# Side-chain swaps in a nanobody against a YdhG-like protein

The target is a YdhG-like domain-containing protein, possibly a single domain of it, with this sequence: MAKKDKVNAGFTDEEKLAMAERAKELASIRKKVSKPNLEDSEKEVLLKFSEMGEPDRTIATNLHALIKEIDARLTPRTWYGMPAYEKNGSVLLFFQERRKFKTRYATVGFSGKANLDNGTIWPNAFAVVEWNYEVCKRLKELITIAIS

The site is a mostly helical surface, with a loop contributing as well. The binder is a nanobody (VHH) that starts from this sequence: QVQLVETGGGLVQPGGSLRLSCTASGFAFKYQFLNWVRQAPGKGLEWLSGINGILDIKYYADSVKGRFTISRDNAKNTLYLQMNSLQPDDTAVYFCAKAPFYTPDLSKVLANLDYWGQGTQVTVSS

This is the structural model for those sequences.
Amino acid sequence: MAKKDKVNAGFTDEEKLAMAERAKELASIRKKVSKPNLEDSEKEVLLKFSEMGEPDRTIATNLHALIKEIDARLTPRTWYGMPAYEKNGSVLLFFQERRKFKTRYATVGFSGKANLDNGTIWPNAFAVVEWNYEVCKRLKELITIAIS
Amino acid sequence: QVQLVETGGGLVQPGGSLRLSCTASGFAFKYQFLNWVRQAPGKGLEWLSGINGILDIKYYADSVKGRFTISRDNAKNTLYLQMNSLQPDDTAVYFCAKAPFYTPDLSKVLANLDYWGQGTQVTVSS
């Protein structure tokens, strides 16, 4: 374990942890689970929620509930140690808690698979300080567009 | 469409027990912030209990803590309120209600309930 971390010299501790989490995720995928279980991938995400500090646990759990209301086909799983939501096997959006990279806000980020194109420049990542009605309304609109 | 239907109210003697049920449809039941609220005769609304569906965390108003227990059965889309040690001042119409999301400030839950059941009458009388 410690020797593998030295291979990542030049990265922050947060980045090293994220890379280690991704390696575990990829190893699990390579075990050839013949019937992927949506309940199991969701349980991994719920475990990440329980490990989060506030206010990010509240933001993340409300985001999860909102996504399930918008489109239950979006599949939760962990991605670089973060909650992520897939459409058609590709990550569409993810949630980055503030302690992961020592920011003053959580981030809801959208991948290039999200249908958010608007002209020649558009936002694809959003800082979220706390969950409230305005955040819920805005994210509902964004996610509805993104999955279209 | 969101529907919430309460059952299980009735007449009970002081010290008695009742279990209220709330059958729900039209939303992803297991993920939601679901609540019990009551309105005693001539009084305003009183939040009693809620459950954060994602984390299965249960909350209680001080007035009912230790006597009332919130629970649910996700397979039946049913929320429950077990009420023990009932007293005459528990006489009220009891509502189940859904919030659009969980709020960490529980004092504001009543202002953020978007769907309500019809209510069920509980009468505690000697």

All structures and binding effects here are predicted by computation, and none is measured in a laboratory. Residues are numbered sequentially along each chain, without an antibody scheme.

In the starting model, the binder's CDR1 loop meets target E42, H64, A65, K68 and E69. CDR2 lies around target F49 and T61, while CDR3 spans target T58, N62 and the area around W131 and Y133. Each variant makes one or more swaps in the best design so far, called the incumbent, and is compared with it.

1. The first variant combines A28→D and K30→R in CDR1 with L113→F in CDR3. The backbone of A28 hydrogen-bonds to target E69, K30 forms a salt bridge with target E42, and L113 has no lasting contact. Predicted binding is weaker, and the swaps are dropped. The variant cannot be placed reliably on the target. An aspartate near target E69 might be repelled, but no single swap can be blamed.

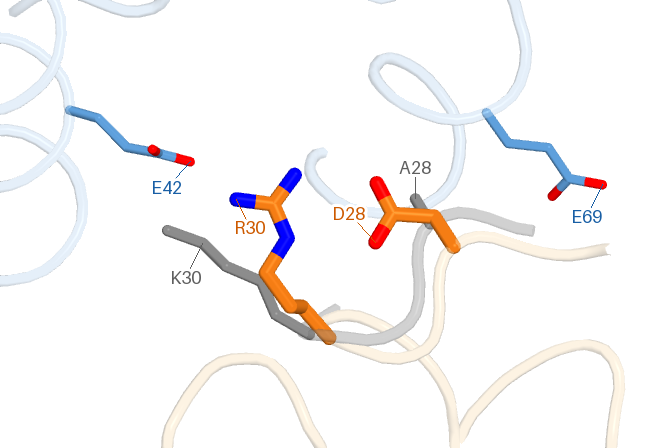
Binder swaps K30→R and A28→D are shown with target E42 and E69, with old side chains gray, new ones orange and target residues blue. Dashes in these pictures mark polar contacts in a single prediction; the text goes by what most predictions agree on, which may be fewer bonds.

2. F101→L changes a CDR3 phenylalanine that rests against target N62, W131, N132, Y133 and C136. The variant comes out behind in the prediction, and its position on the target is uncertain. Leucine is still hydrophobic, so the flat ring itself may matter beside the target's aromatic residues.

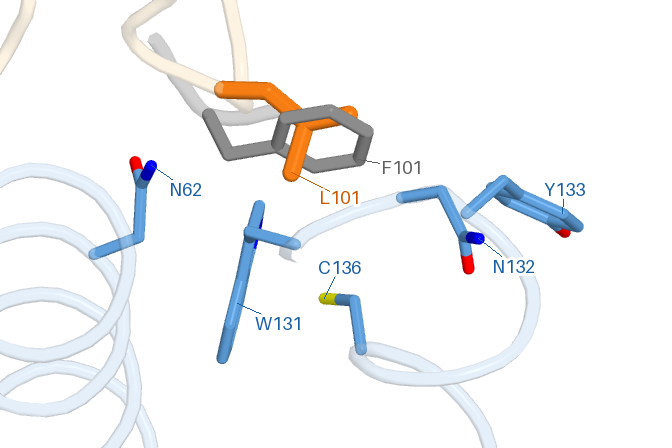
Binder swap F101→L is shown with target N62, W131, N132, Y133 and C136.

3. N52→D puts a negative charge in CDR2, where the asparagine has no consistent partner on the target. The swap is predicted to impair binding. No dependable model of the complex emerges, so contacts cannot explain the loss.

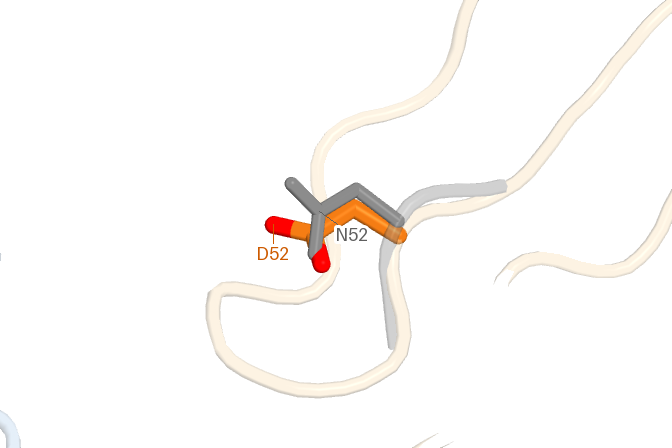
Binder swap N52→D is shown, with no target residue near enough to draw.

4. I54→V removes a methyl group from a CDR2 residue that touches target F49, T61, H64 and A65. Predicted binding is stronger, and this variant becomes the incumbent. In this model, valine keeps only target F49 and T61, but other contacts appear: binder L55 reaches target F49, P100 meets target Y133, and N112 hydrogen-bonds to that same tyrosine. The smaller side chain may let the loops settle more closely, which is why a swap is best judged across the whole interface.

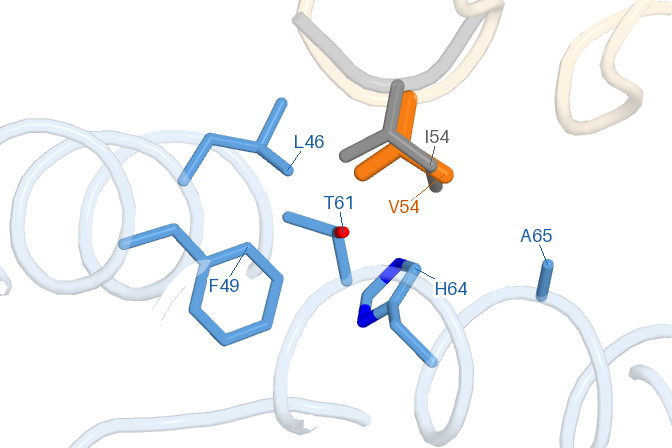
Binder swap I54→V is shown with target L46, F49, T61, H64 and A65.

5. F101→N puts a small polar amide in place of the ring that lies against target N62, W131, N132, Y133 and C136. The variant falls far behind in the prediction and has no trustworthy placement. Asparagine probably lacks both the size and the nonpolar surface to cover this patch.

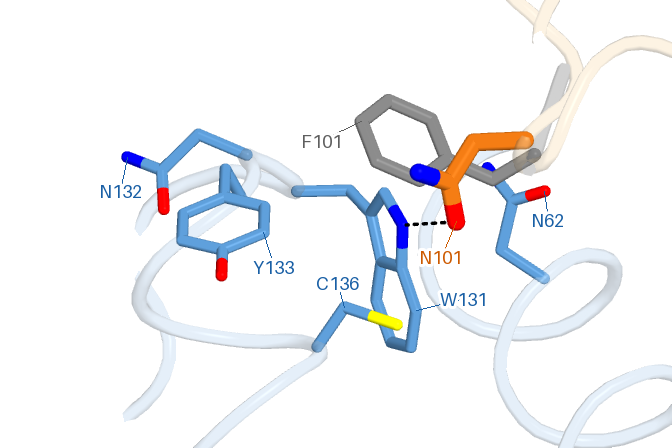
Binder swap F101→N appears beside target N62, W131, N132, Y133 and C136.

6. P104→S exchanges a CDR3 proline, which leans on target T58, for a more flexible polar residue. Predicted binding is essentially unchanged, and the incumbent keeps its proline. Serine only grazes target T58, suggesting that this contact contributes little.

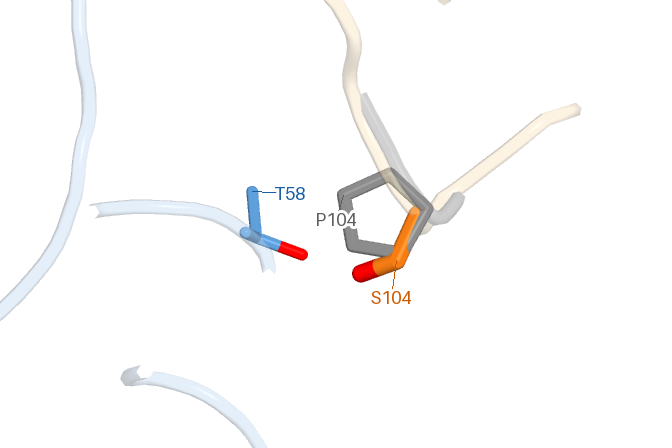
Binder swap P104→S is shown with target T58.

7. Y31→Q replaces a CDR1 tyrosine that hydrogen-bonds to target E42 and lies along target E42, H64, A65 and K68. Predicted binding is weaker. Glutamine retains only target A65 and K68. Binder K30 also loses its salt bridge to target E42, and binder N112 its hydrogen bond to target Y133. The tyrosine ring probably covers the helix while holding its hydroxyl in position, steadying other contacts too.

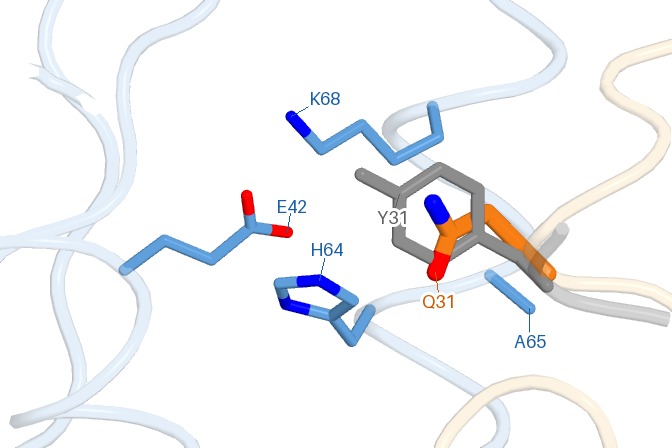
Binder swap Y31→Q is shown with target E42, H64, A65 and K68.

8. N112→R alters the CDR3 asparagine that sits against target Y133 and hydrogen-bonds to it. This swap is predicted to impair binding. Arginine hardly contacts the tyrosine. Although it can pair well with aromatic rings, its long, charged side chain seems a poor fit for this space.

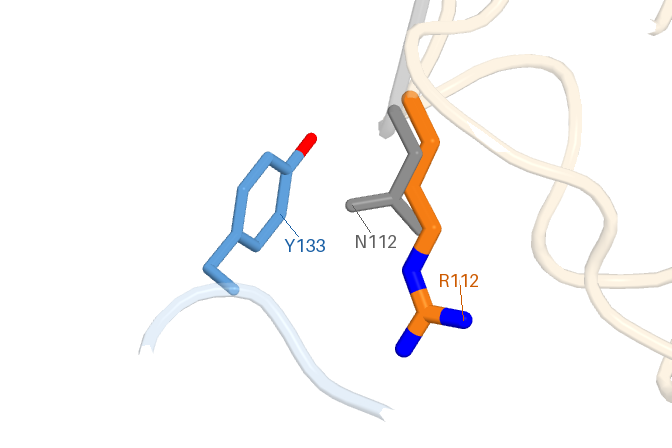
Binder swap N112→R is shown with target Y133.

9. F101→M brings a flexible hydrophobic chain to the spot where phenylalanine meets target N62, W131, N132, Y133 and C136. The prediction puts it behind the incumbent. Methionine keeps target W131, N132 and Y133, and binder A28 gains a packing contact with target E69. A narrow chain probably matches this surface less well than a broad, rigid ring.

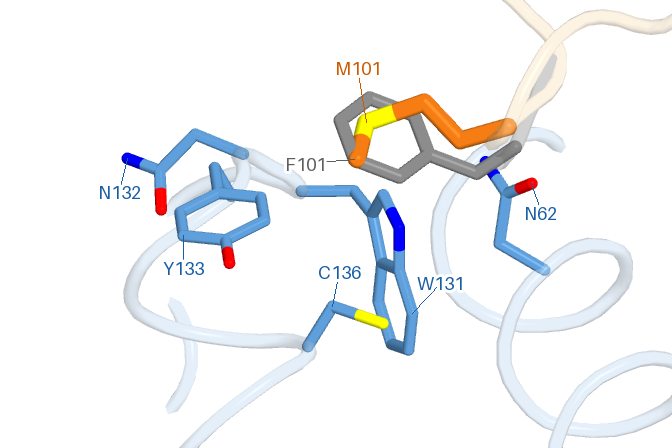
Binder swap F101→M is drawn with target N62, W131, N132, Y133 and C136.

10. F101→I sets a branched aliphatic residue where the ring covers that same patch around target W131. Predicted binding is weaker. Like methionine, isoleucine touches target W131, N132 and Y133 but loses N62 and C136. Binder F33 newly meets target T61 and A65, which apparently does not make up for the missing ring.

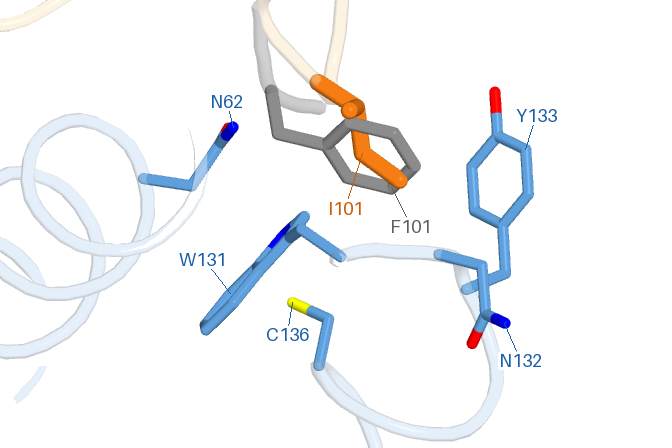
Binder swap F101→I is shown with target N62, W131, N132, Y133 and C136.

11. F101→L returns, now in the design carrying V54, where the ring still contacts target N62, W131, N132, Y133 and C136. Predicted binding is much weaker, and the model finds no convincing arrangement of the complex. The change in CDR2 evidently does not make leucine an adequate substitute.

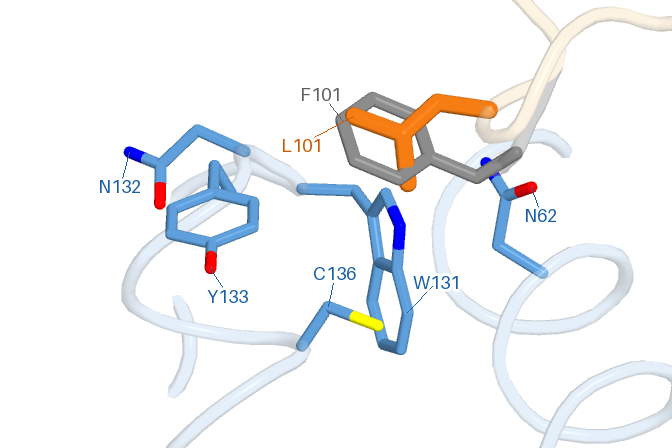
Binder swap F101→L appears beside target N62, W131, N132, Y133 and C136.

12. L55→F enlarges a CDR2 leucine that touches target F49, R57 and T61. The variant comes out behind in the prediction. Phenylalanine keeps those partners and adds target S50, but neighboring binder V54 loses target F49. The bulkier ring may gain its extra contact by displacing its neighbor.

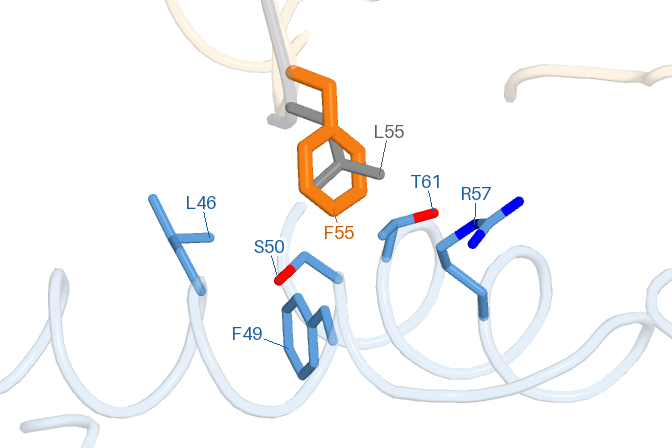
Binder swap L55→F is shown with target L46, F49, S50, R57 and T61.

13. Y31→S, F101→V and N112→I come together. Y31 engages target E42, H64, A65 and K68, F101 covers the patch around target W131, and N112 hydrogen-bonds to target Y133. The combination is predicted to impair binding severely, and it yields no reliable pose. Losing both aromatic residues is a plausible cause, given the earlier single swaps, but the individual effects cannot be separated.

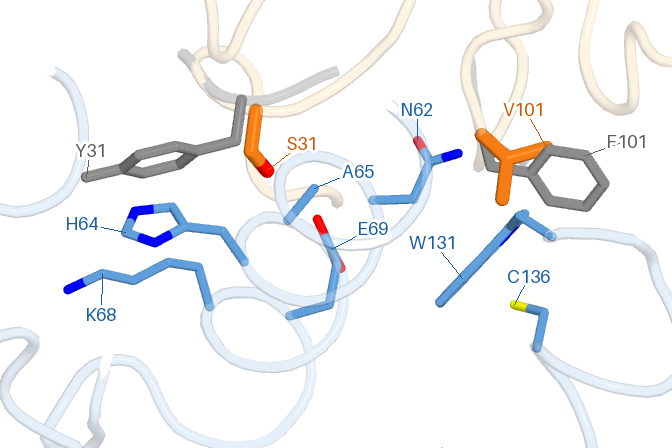
Binder swaps F101→V and Y31→S are laid onto the earlier design's pose, with target N62, H64, A65, K68, E69, W131 and C136.

14. This variant joins A28→L in CDR1 with P100→A and N112→L in CDR3. A28 has its backbone hydrogen bond to target E69, while P100 and N112 both touch target Y133, the latter with a hydrogen bond. The variant comes out ahead in the prediction, and all three swaps enter the incumbent. L28 now lies against target K68, and A100 and L112 both meet target Y133. Both hydrogen bonds are gone, as are the contacts of binder F101 with target N62 and C136. Nonpolar packing against the lysine's carbon chain and the tyrosine's ring may outweigh these losses, though the credit belongs to the set.

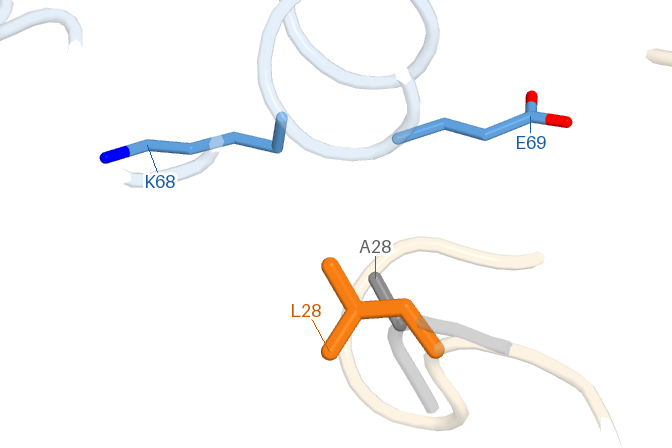
Binder swap A28→L is shown with target K68 and E69.

15. N52→D is repeated in the new incumbent, where the asparagine just brushes target T61. Predicted binding is weaker. Aspartate touches that threonine just as lightly, while binder L55 gains target L46 and binder Y102 gains target T61. These contacts do not explain the outcome, although a charge this close to the interface may be costly to strip of water.

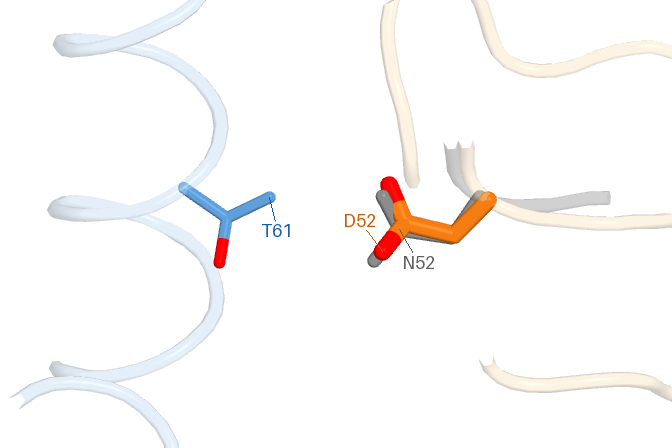
Binder swap N52→D is shown with target T61.

16. L106→P places a proline in CDR3, at a position with no persistent target contact. The swap is predicted to improve binding and is kept. Proline makes no lasting contact either, so the interface offers no direct explanation. Its restricted backbone may help hold the loop in a suitable shape.

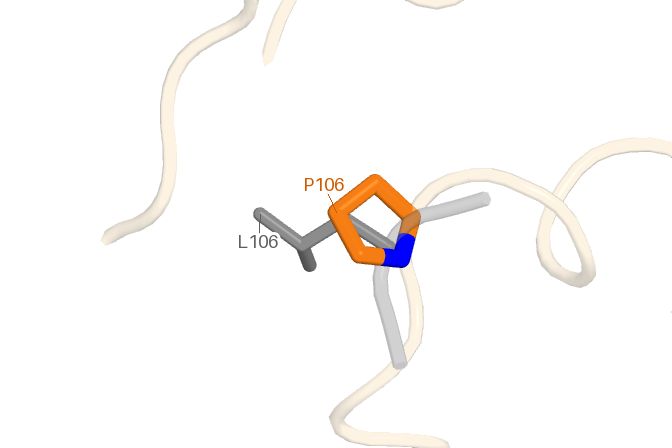
Binder swap L106→P is shown, with no target residue near enough to draw.

The best design overall carries A28→L, I54→V, P100→A, L106→P and N112→L, and its predicted binding is far stronger than that of the starting nanobody. Its interface is modelled with confidence, and its sequence is: QVQLVETGGGLVQPGGSLRLSCTASGFLFKYQFLNWVRQAPGKGLEWLSGINGVLDIKYYADSVKGRFTISRDNAKNTLYLQMNSLQPDDTAVYFCAKAAFYTPDPSKVLALLDYWGQGTQVTVSS

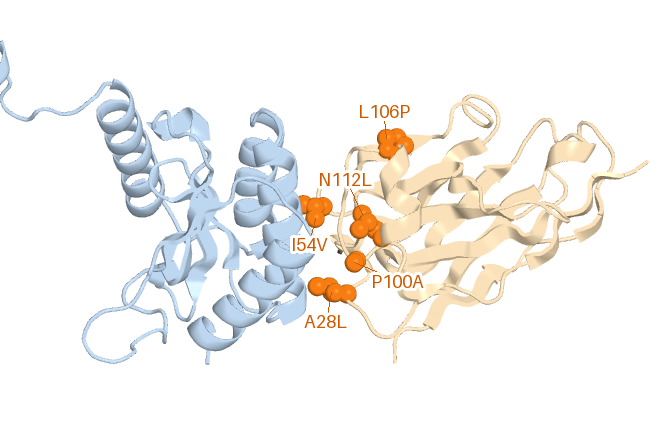
The whole final complex is shown with the target pale blue, the binder pale orange and the side chains that differ from the start as orange spheres.

Against this target, the predictions favor a binder with two aromatic anchors. Y31 lies across target H64, A65 and K68 and hydrogen-bonds to target E42, which also takes a salt bridge from binder K30. F101 covers target W131, N132 and Y133, and no replacement tried matches it.

In CDR2, the predictions favor hydrophobic residues of modest size. In the final model, V54 touches target F49, T61, H64 and A65, and L55 touches target F49 and R57. Nonpolar L28, A100 and L112 are favored as a group, against target K68 and Y133, and proline is preferred to leucine at binder position 106. Binder Y102 meets target T58 and makes a backbone hydrogen bond to target N62, but is never varied, while position 104 tolerates serine.

The changes to avoid in the binder, according to the predictions, are removing the ring at 31 or 101, enlarging 55 to phenylalanine, and introducing aspartate at 52 or arginine at 112.